The target was glutathione-specific gamma-glutamylcyclotransferase from Ahrensia sp. R2A130.

Target sequence: MIERGGESGQTSMTQDQVPADHFWVFGYGSLMWKPGFDYLERQRATMHGVHRSPCIFSWVHRGTVASPGIVMGLDEGGFCEGVAFKVNMNQQREVVDYLRARELVTNVYIEVTREGHLDNGETVPMLCYVADTTHQQYADNLSIDALVAQISGAEGQSGKNEDYILDTVEKMREMEIHDERMEAVAARLSRPG

Starting minibinder sequence: MVEVEIDYNEEYIPEEIKEVVKEAKEYILENAEELWDKYADEVKVIEVEFGDEPEGIKKMKLGFLKDKDGNLVVILLLLDDDIEYAIIYTLSR

Structure prediction before any mutation:
């Protein structure tokens, strides 16, 4: 199991259990359709106590330093429907190293293990990356109106922030991933002028 | 005296950008007072060149902005195809 920056073999839980032959990774954003690692199984999953939201500043891809964009993070509260990837334990080091290099360089995310509910009815621990609400890249305290205004006005080297948000919602629809908050944001961004 | 705090995890820096991040850190530490005097009161971006250009990195910039506590936030911005690296240094006086 993965805990606190990647030391897995030190918990008392490991002495009382048959060693697992797999672990689960939870994706809530682009990881859902572009994981970047091999996996045994993929299925929809729900994680409680967190929700997907545009809550991480973007200064190059979807905004500028002067007019930042906002991209997805996993914020506290509510629930999140996403995708769980079953990964062979013999790949754990490689996959976890990849995810840490992808997610933990800037310290805006925290690596945690949380319970997730698979569509098949099982509840399993899942590795995921949640927003650090104390980090300067965390876009704290925006009302839904302020969030929409920030997104609609921001553009970076990869294009408009609103296109990023709308494209993400379209991918979620294609994958049958439901998110009322993101649908509400998309509806606000799609209004005429 | 300007103090510099890093807000990134050196352990997880990808190999292809390690040299750039190291050189940026050294530059910011060595020039903290000058950077503060020059940029503390404005939002600005400058093009920069640290180390040999890493394979896959398209742009290197330093961004400057003031946080709500009056600190100067210096951001090394590196653009990879799929990943935006924002390497943050907070300067305080």
């Amino acid at each position: 199991m993965i805990e606190r920056g990647g030391e897995s073999g030190q918990t008392s839980m490991t002495q009382d259990q048959v060693p697992a032959d797999h672990f689960w990774v939870f994706g809530y954003g682009s990881l859902m359709w572009k994981p970047g690692f091999d996996y045994l199984e993929r299925q929809r999953a729900t994680m409680h106590g967190v929700h997907r939201s545009p809550c991480i500043f973007s200064w190059v891809h979807r905004g500028t330093v002067a007019s930042p964009g906002i991209v997805m993070g996993l914020d506290e509260g509510g629930f999140c429907e996403g995708v769980a990837f079953k990964v062979n334990m013999n790949q754990q080091r490689e996959v976890v190293d990849y995810l840490r290099a992808r997610e933990l360089v800037t310290n805006v995310y925290i690596e945690v293990t949380r319970e997730g509910h698979l569509d098949n009815g099982e509840t399993v621990p899942m590795l995921c990356y949640v927003a650090d609400t104390t980090h300067q890249q965390y876009a704290d305290n925006l009302s839904i109106d302020a969030l929409v205004a920030q997104i609609s006005g921001a553009e970076g080297q990869s294009g408009k922030n609103e296109d990023y948000i709308l494209d993400t919602v379209e991918k979620m629809r294609e994958m049958e991933i439901h998110d009322e908050r993101m649908e509400a944001v998309a509806a606000r961004l799609s209004r005429p002028g | 005296m300007v103090e510099v705090e890093i807000d990134y995890n050196e352990e997880y820096i990808p190999e292809e950008i390690k040299e750039v991040v190291k050189e940026a850190k050294e530059y910011i530490l060595e020039n903290a007072e000058e950077l503060w005097d020059k940029y503390a009161d404005e939002v600005k971006v400058i093009e920069v060149e640290f180390g040999d250009e890493p394979e896959g990195i398209k742009k290197m910039k330093l961004g400057f902005l003031k946080d709500k506590d009056g600190n100067l936030v210096v951001i090394l911005l590196l653009l990879d195809d799929d990943i935006e690296y924002a390497i943050i240094y907070t300067l305080s006086r």

All structures and effects described here were computed, and none was measured by experiment.

The first mutant combined the binder changes L65M and I87F. L65 had packed against target V65, and I87 had only grazed target V105. Placed in the starting design, the pair shifted predicted binding very favorably and became the baseline. M65 reached target W59 as well as V65, and F87 rested on V105. The flexible methionine and larger ring probably covered more nonpolar surface, although their contributions were not separated.

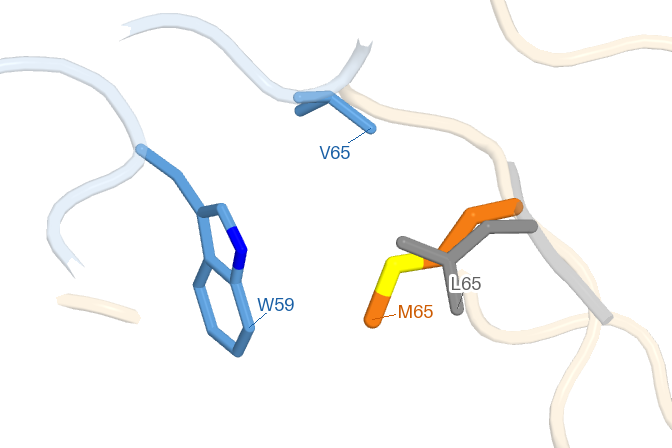
L65M with target W59 and V65, showing the old side chain in gray, the new one in orange and target residues in blue. Here and below, any dashes link polar atoms that lie close in one sampled model; only those that persist from model to model count as bonds in the text.

D7L and D82E altered two binder loop positions. D7 had hydrogen bonded to target N107 and H135, while D82 had formed a salt bridge with target K34, hydrogen bonded to S158 and touched H61. The predicted effect was highly unfavorable, and neither change was kept. L7 lay against target H135 and Q136, hydrogen bonding only through its backbone, and E82 merely brushed H61. Lost polar pairing at either site could have been responsible.

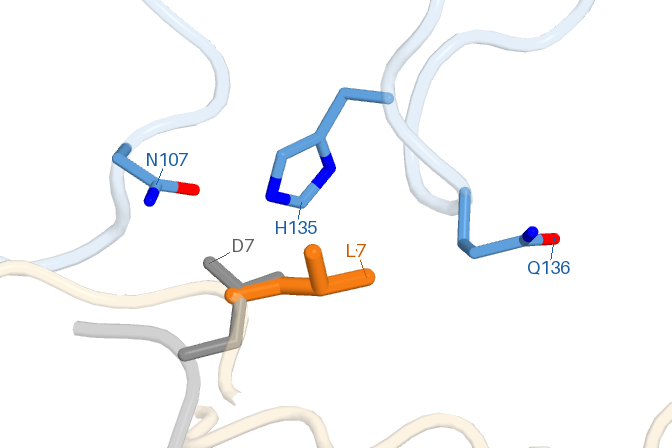
D7L beside target N107, H135 and Q136.

V43P replaced a binder loop valine that had packed against target V65 and A66. As a result, predicted affinity decreased sharply, and the valine was retained. P43 kept the A66 contact alone, suggesting that the proline ring could not cover V65 as the branched side chain had.

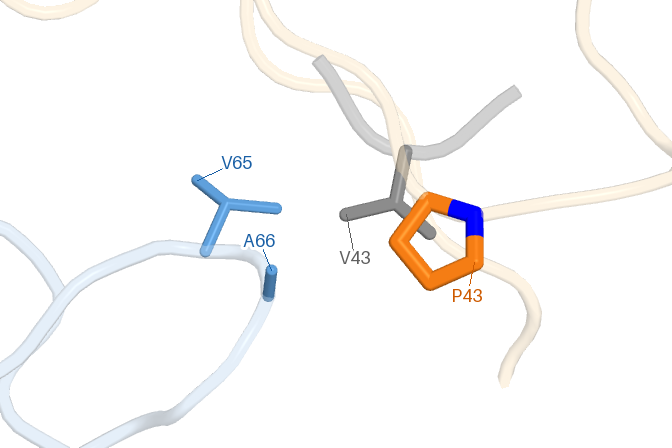
V43P beside target V65 and A66.

The next mutant carried M65D and A86V, at strand positions where binder M65 had contacted target W59 and V65, and A86 had contacted W59. Predicted affinity was far down, and the mutant was discarded. The pose shifted: D65 hydrogen bonded to the target V65 backbone, V86 met target V60, and binder V43 and V45 lost their packing. A charge in a nonpolar patch, extra bulk near W59, or both may have displaced the binder.

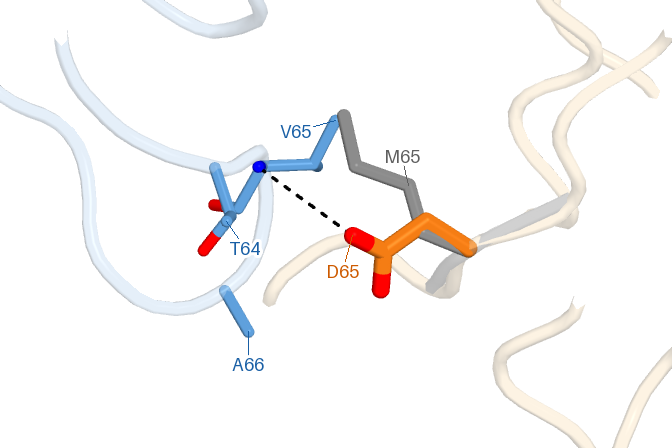
M65D with target T64, V65 and A66, the old binder overlaid on the new pose.

E84V replaced a binder glutamate that had hydrogen bonded to target S58 and the backbone of W59, V60 and H61, while lying against that whole stretch. Predicted binding went down steeply, and E84 stayed. No reliable pose was obtained. A valine side chain cannot accept hydrogen bonds, so the change probably removed an anchor on this target loop.

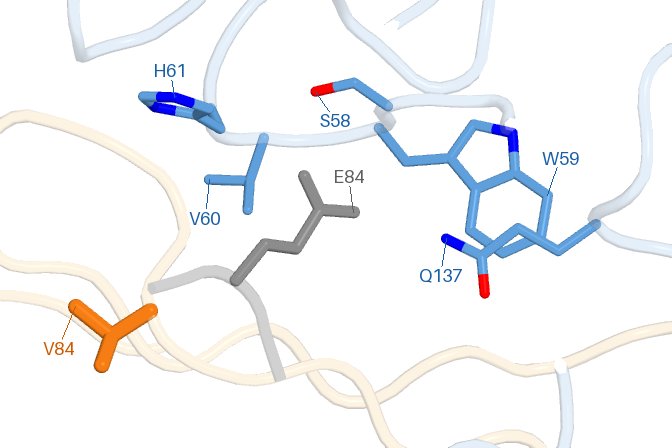
E84V overlaid on the earlier pose, with target S58, W59, V60, H61 and Q137.

M65F put a ring at the binder position that had spanned target W59 and V65. Compared with the baseline, it was predicted to reduce affinity and was not adopted. F65 touched W59 but not V65. Of the residues tried here, only methionine reached both, perhaps because its unbranched chain could bend between them.

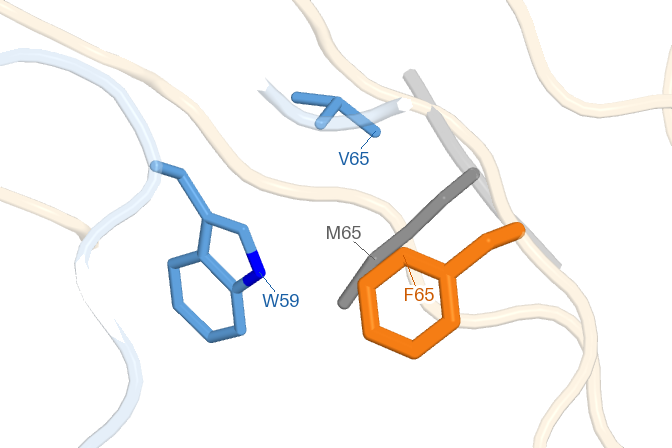
M65F beside target W59 and V65.

Y12E changed a binder loop tyrosine that had rested on target R100, L104 and V105. It left predicted binding about where it was, and the baseline was unchanged. E12 contacted the same residues, while neighboring contacts were both gained and lost. The ring appeared dispensable, possibly because glutamate was long enough to lie along the same surface.

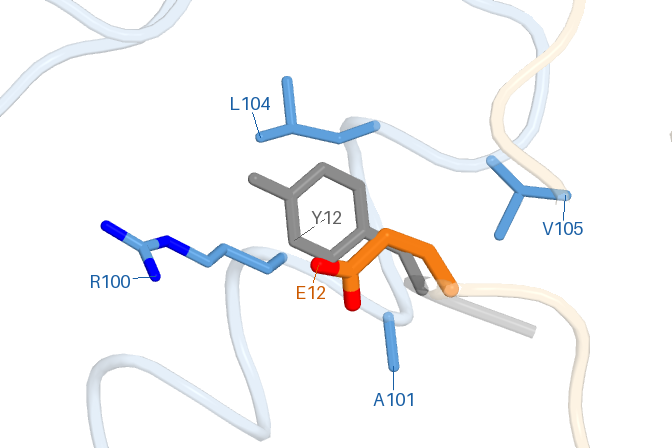
Y12E beside target R100, A101, L104 and V105.

V43A shortened the binder side chain that had covered target V65 and A66. The predicted effect was strongly unfavorable, and the change was dropped. A43 scarcely reached A66, and binder Y85 lost contact with target V105. As with proline, leaving target V65 less covered was a plausible cause.

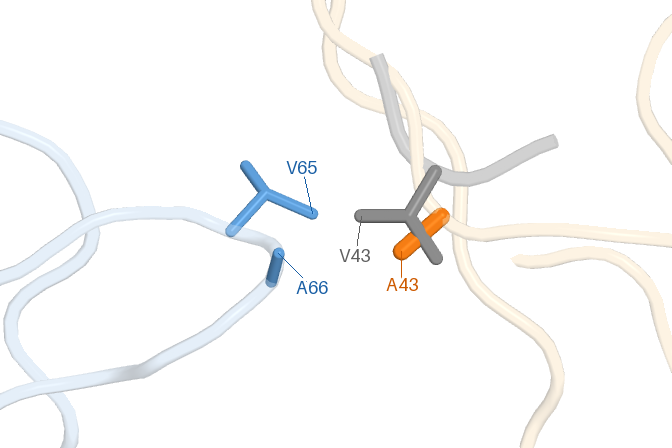
V43A beside target V65 and A66.

Y8L replaced a binder loop tyrosine that had made only marginal contact with target V105 and N107. Predicted affinity decreased greatly as a result, and Y8 was retained. The mutant could not be placed with confidence. Such light contacts did not explain the loss, although the ring may have supported the binder's own loop.

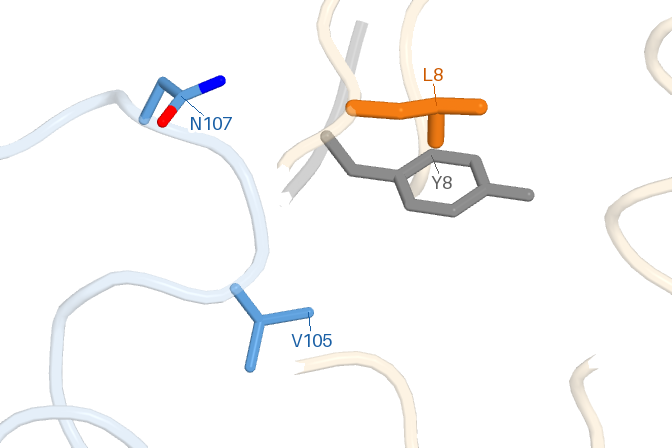
Y8L with target V105 and N107.

L79I moved the branch point of a binder side chain that had packed against target V60 and H61. Predicted affinity was essentially flat, and the change was not carried forward. I79 kept V60, and the binder I83 backbone gained a hydrogen bond to H61, while binder N9 lost its bonds to target L104 and N107. These differences may have offset one another.

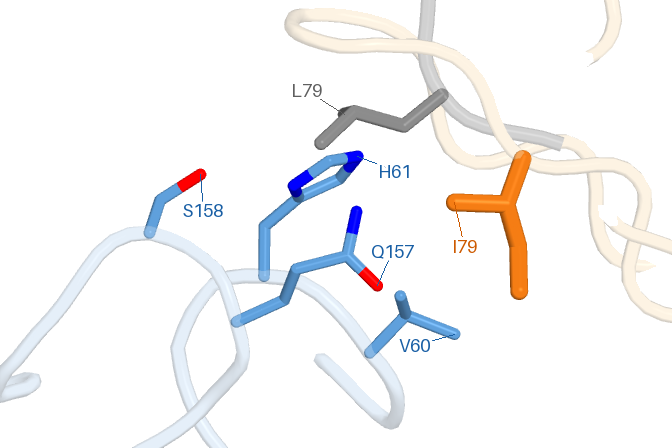
L79I beside target V60, H61, Q157 and S158.

I83G and F87I were combined in one binder strand, where I83 had contacted target R102 and F87 had contacted V105. Predicted binding went down substantially, and both changes were rejected. G83 only skimmed target H61, I87 hardly met V105, and binder E84 lost its packing on S58 and W59. Glycine may have loosened the strand, and the smaller residue at 87 may have added to the loss.

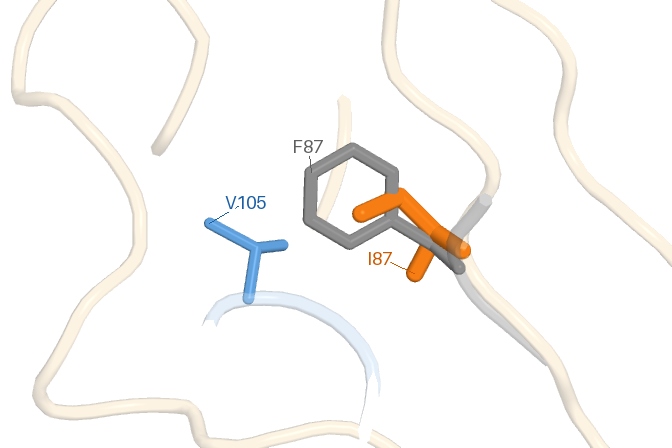
F87I beside target V105.

Y85V and A86N altered adjacent binder residues that had packed on target V105 and W59, respectively. Relative to the baseline, the pair was predicted to reduce affinity and was set aside. Both new residues kept those partners, but binder L77 lost target W59, and L79 lost V60 and H61. Either change might have disturbed the seating of the neighboring strand.

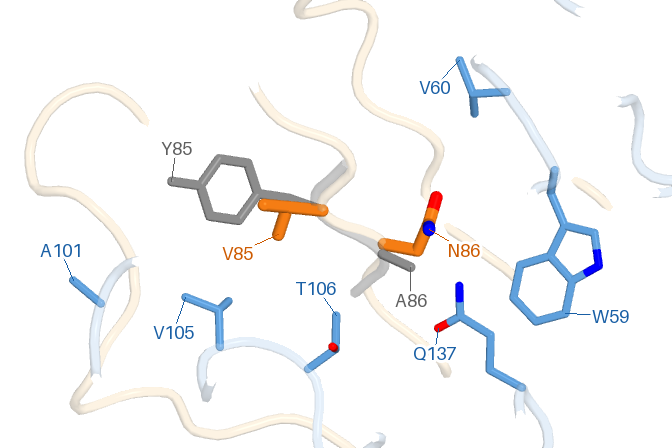
A86N and Y85V with target W59, V60, A101, V105, T106 and Q137.

I88S replaced a binder isoleucine that had lain against target W59. In the baseline, it shifted predicted binding unfavorably, so I88 remained. S88 still touched W59, but hydrogen bonds around binder D7 and N9 were rearranged or lost. A small polar residue probably covered the tryptophan ring less effectively.

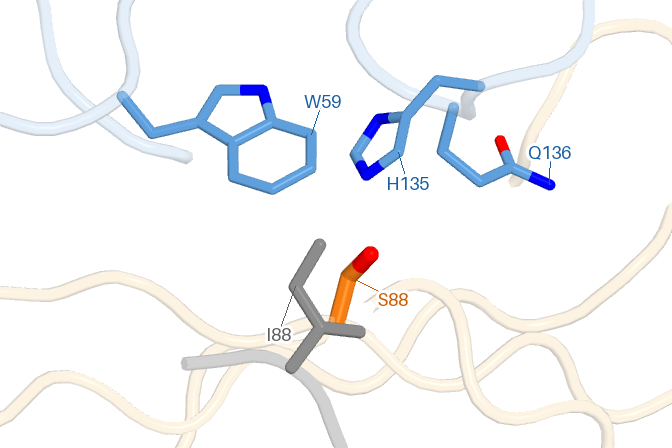
I88S beside target W59, H135 and Q136.

Another mutant paired I83G with Y85V, removing binder side chains that had contacted target R102 and V105. The predicted effect was very unfavorable, and the baseline stood. G83 had no persistent partner, V85 barely reached V105, and packing on target W59 and V60 thinned. Both mutants containing I83G had fared very poorly, which implicated the glycine, although it was never tested alone.

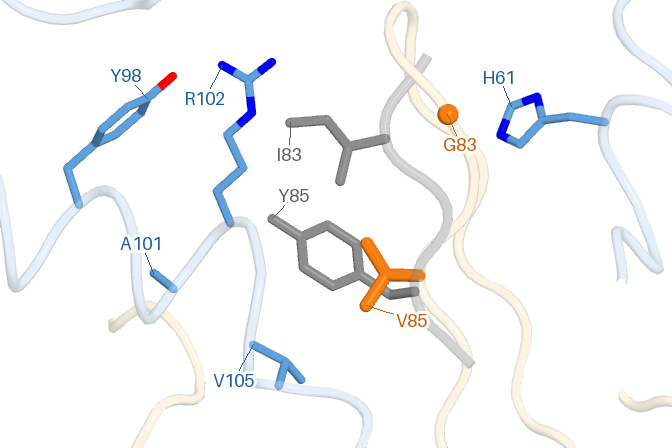
Y85V and I83G with target H61, Y98, A101, R102 and V105.

K44M changed a binder strand lysine that had made no consistent contact with the target. As a result, predicted affinity increased, and this mutant became the baseline. M44 only grazed target V65, and binder N9 lost hydrogen bonds to L104 and N107, so the contacts did not account for the gain. An indirect effect on the flanking V43 and V45 of the binder was possible.

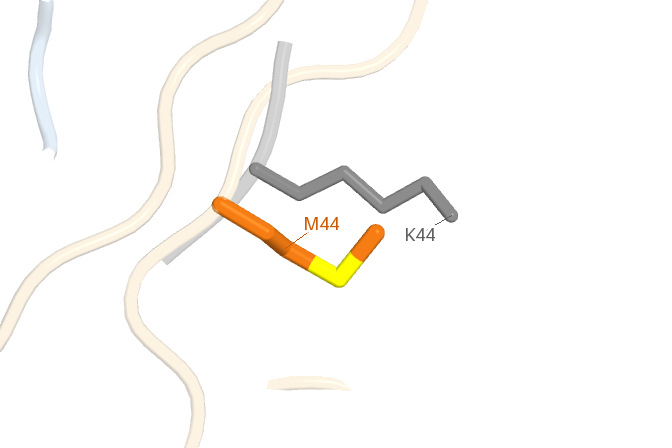
K44M, with no target residue near enough to be drawn.

K59S shortened a binder strand lysine that had brushed target Q157. Predicted affinity was up, and the change joined the baseline. S59 packed against Q157, suggesting that a small, uncharged polar residue sat more comfortably beside the glutamine than a long charged one.

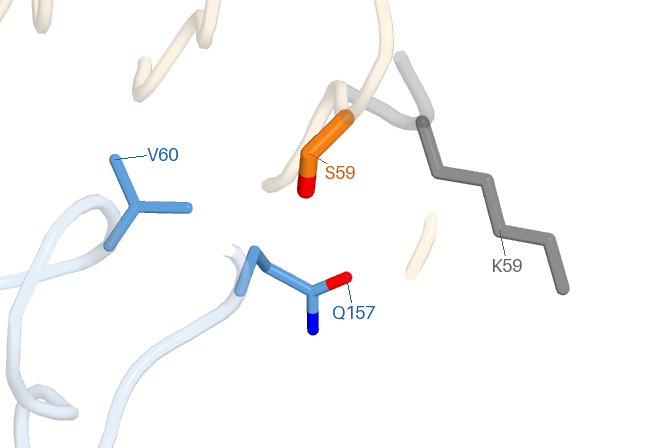
K59S with target V60 and Q157.

N9Y replaced a binder loop asparagine that, in this baseline, had hydrogen bonded to target N107 and the backbones of L104 and V105. Predicted binding went down, and N9 was kept. Y9 preserved the backbone-to-backbone bond with V105 but only packed against N107. The ring apparently could not substitute for the compact amide's hydrogen bonds.

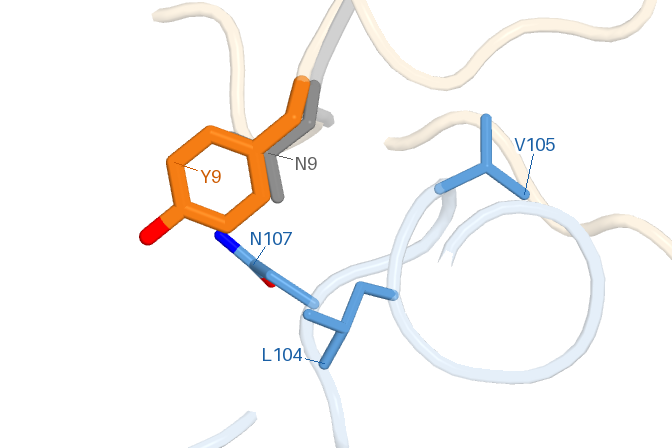
N9Y beside target L104, V105 and N107.

Y12D was combined with V73T. Binder Y12 had rested on target R100, L104 and V105, whereas V73 had hardly touched Q136. Compared with the baseline, the pair was predicted to reduce affinity severely and was discarded. No dependable pose emerged. Since glutamate had been tolerated at position 12, charge alone was an unlikely cause; aspartate's shorter reach or the polar threonine at 73 may have mattered.

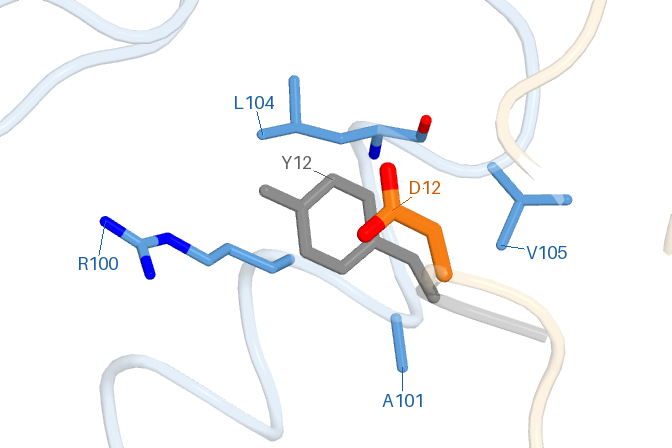
Y12D overlaid on the earlier pose, with target R100, A101, L104 and V105.

The best design overall carried K44M, K59S, L65M and I87F. It had a confidently modelled interface and was predicted to bind far better than the starting design.

Final minibinder sequence: MVEVEIDYNEEYIPEEIKEVVKEAKEYILENAEELWDKYADEVMVIEVEFGDEPEGIKSMKLGFMKDKDGNLVVILLLLDDDIEYAFIYTLSR

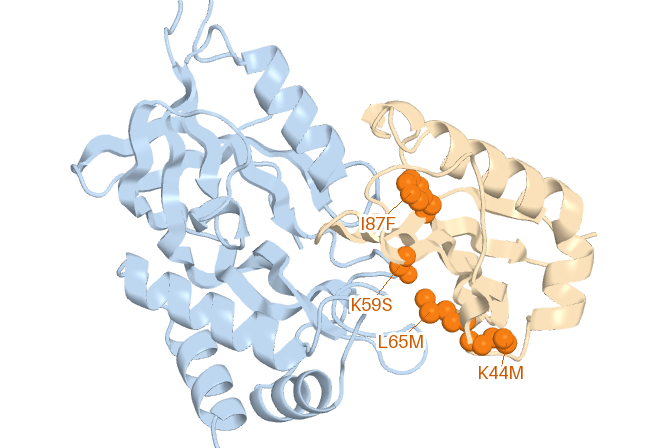
The final complex, with the target in pale blue, the binder in pale orange and side chains that differ from the start as orange spheres.

Taken together, the predictions favored a binder that both hydrogen bonded to and covered the target's S58 to H61 segment. Binder E84 supplied the carboxylate anchor, surrounded by nonpolar I75, L77, L79, A86 and I88, with isoleucine tolerated at 79. A flexible methionine at binder position 65 bridged target W59 and V65, and binder V43 and V45 completed the packing around target V65 and A66.

Around target L104 to N107, the predictions favored the hydrogen-bonding amide of binder N9, with D7 reaching N107 and H135, and a long side chain at 12. The aromatic binder residues Y85 and F87 covered target V105, though neither was tested alone. Binder Y8 was best retained, and methionine at 44 and serine at 59 were preferred to lysine.

The predictions disfavored valine at binder position 84, alanine or proline at 43, phenylalanine at 65, serine at 88, leucine at 8 and tyrosine at 9. They also argued against glycine at 83, aspartate at 65 or 12, and replacement of D7 and D82, although that evidence came only from paired changes.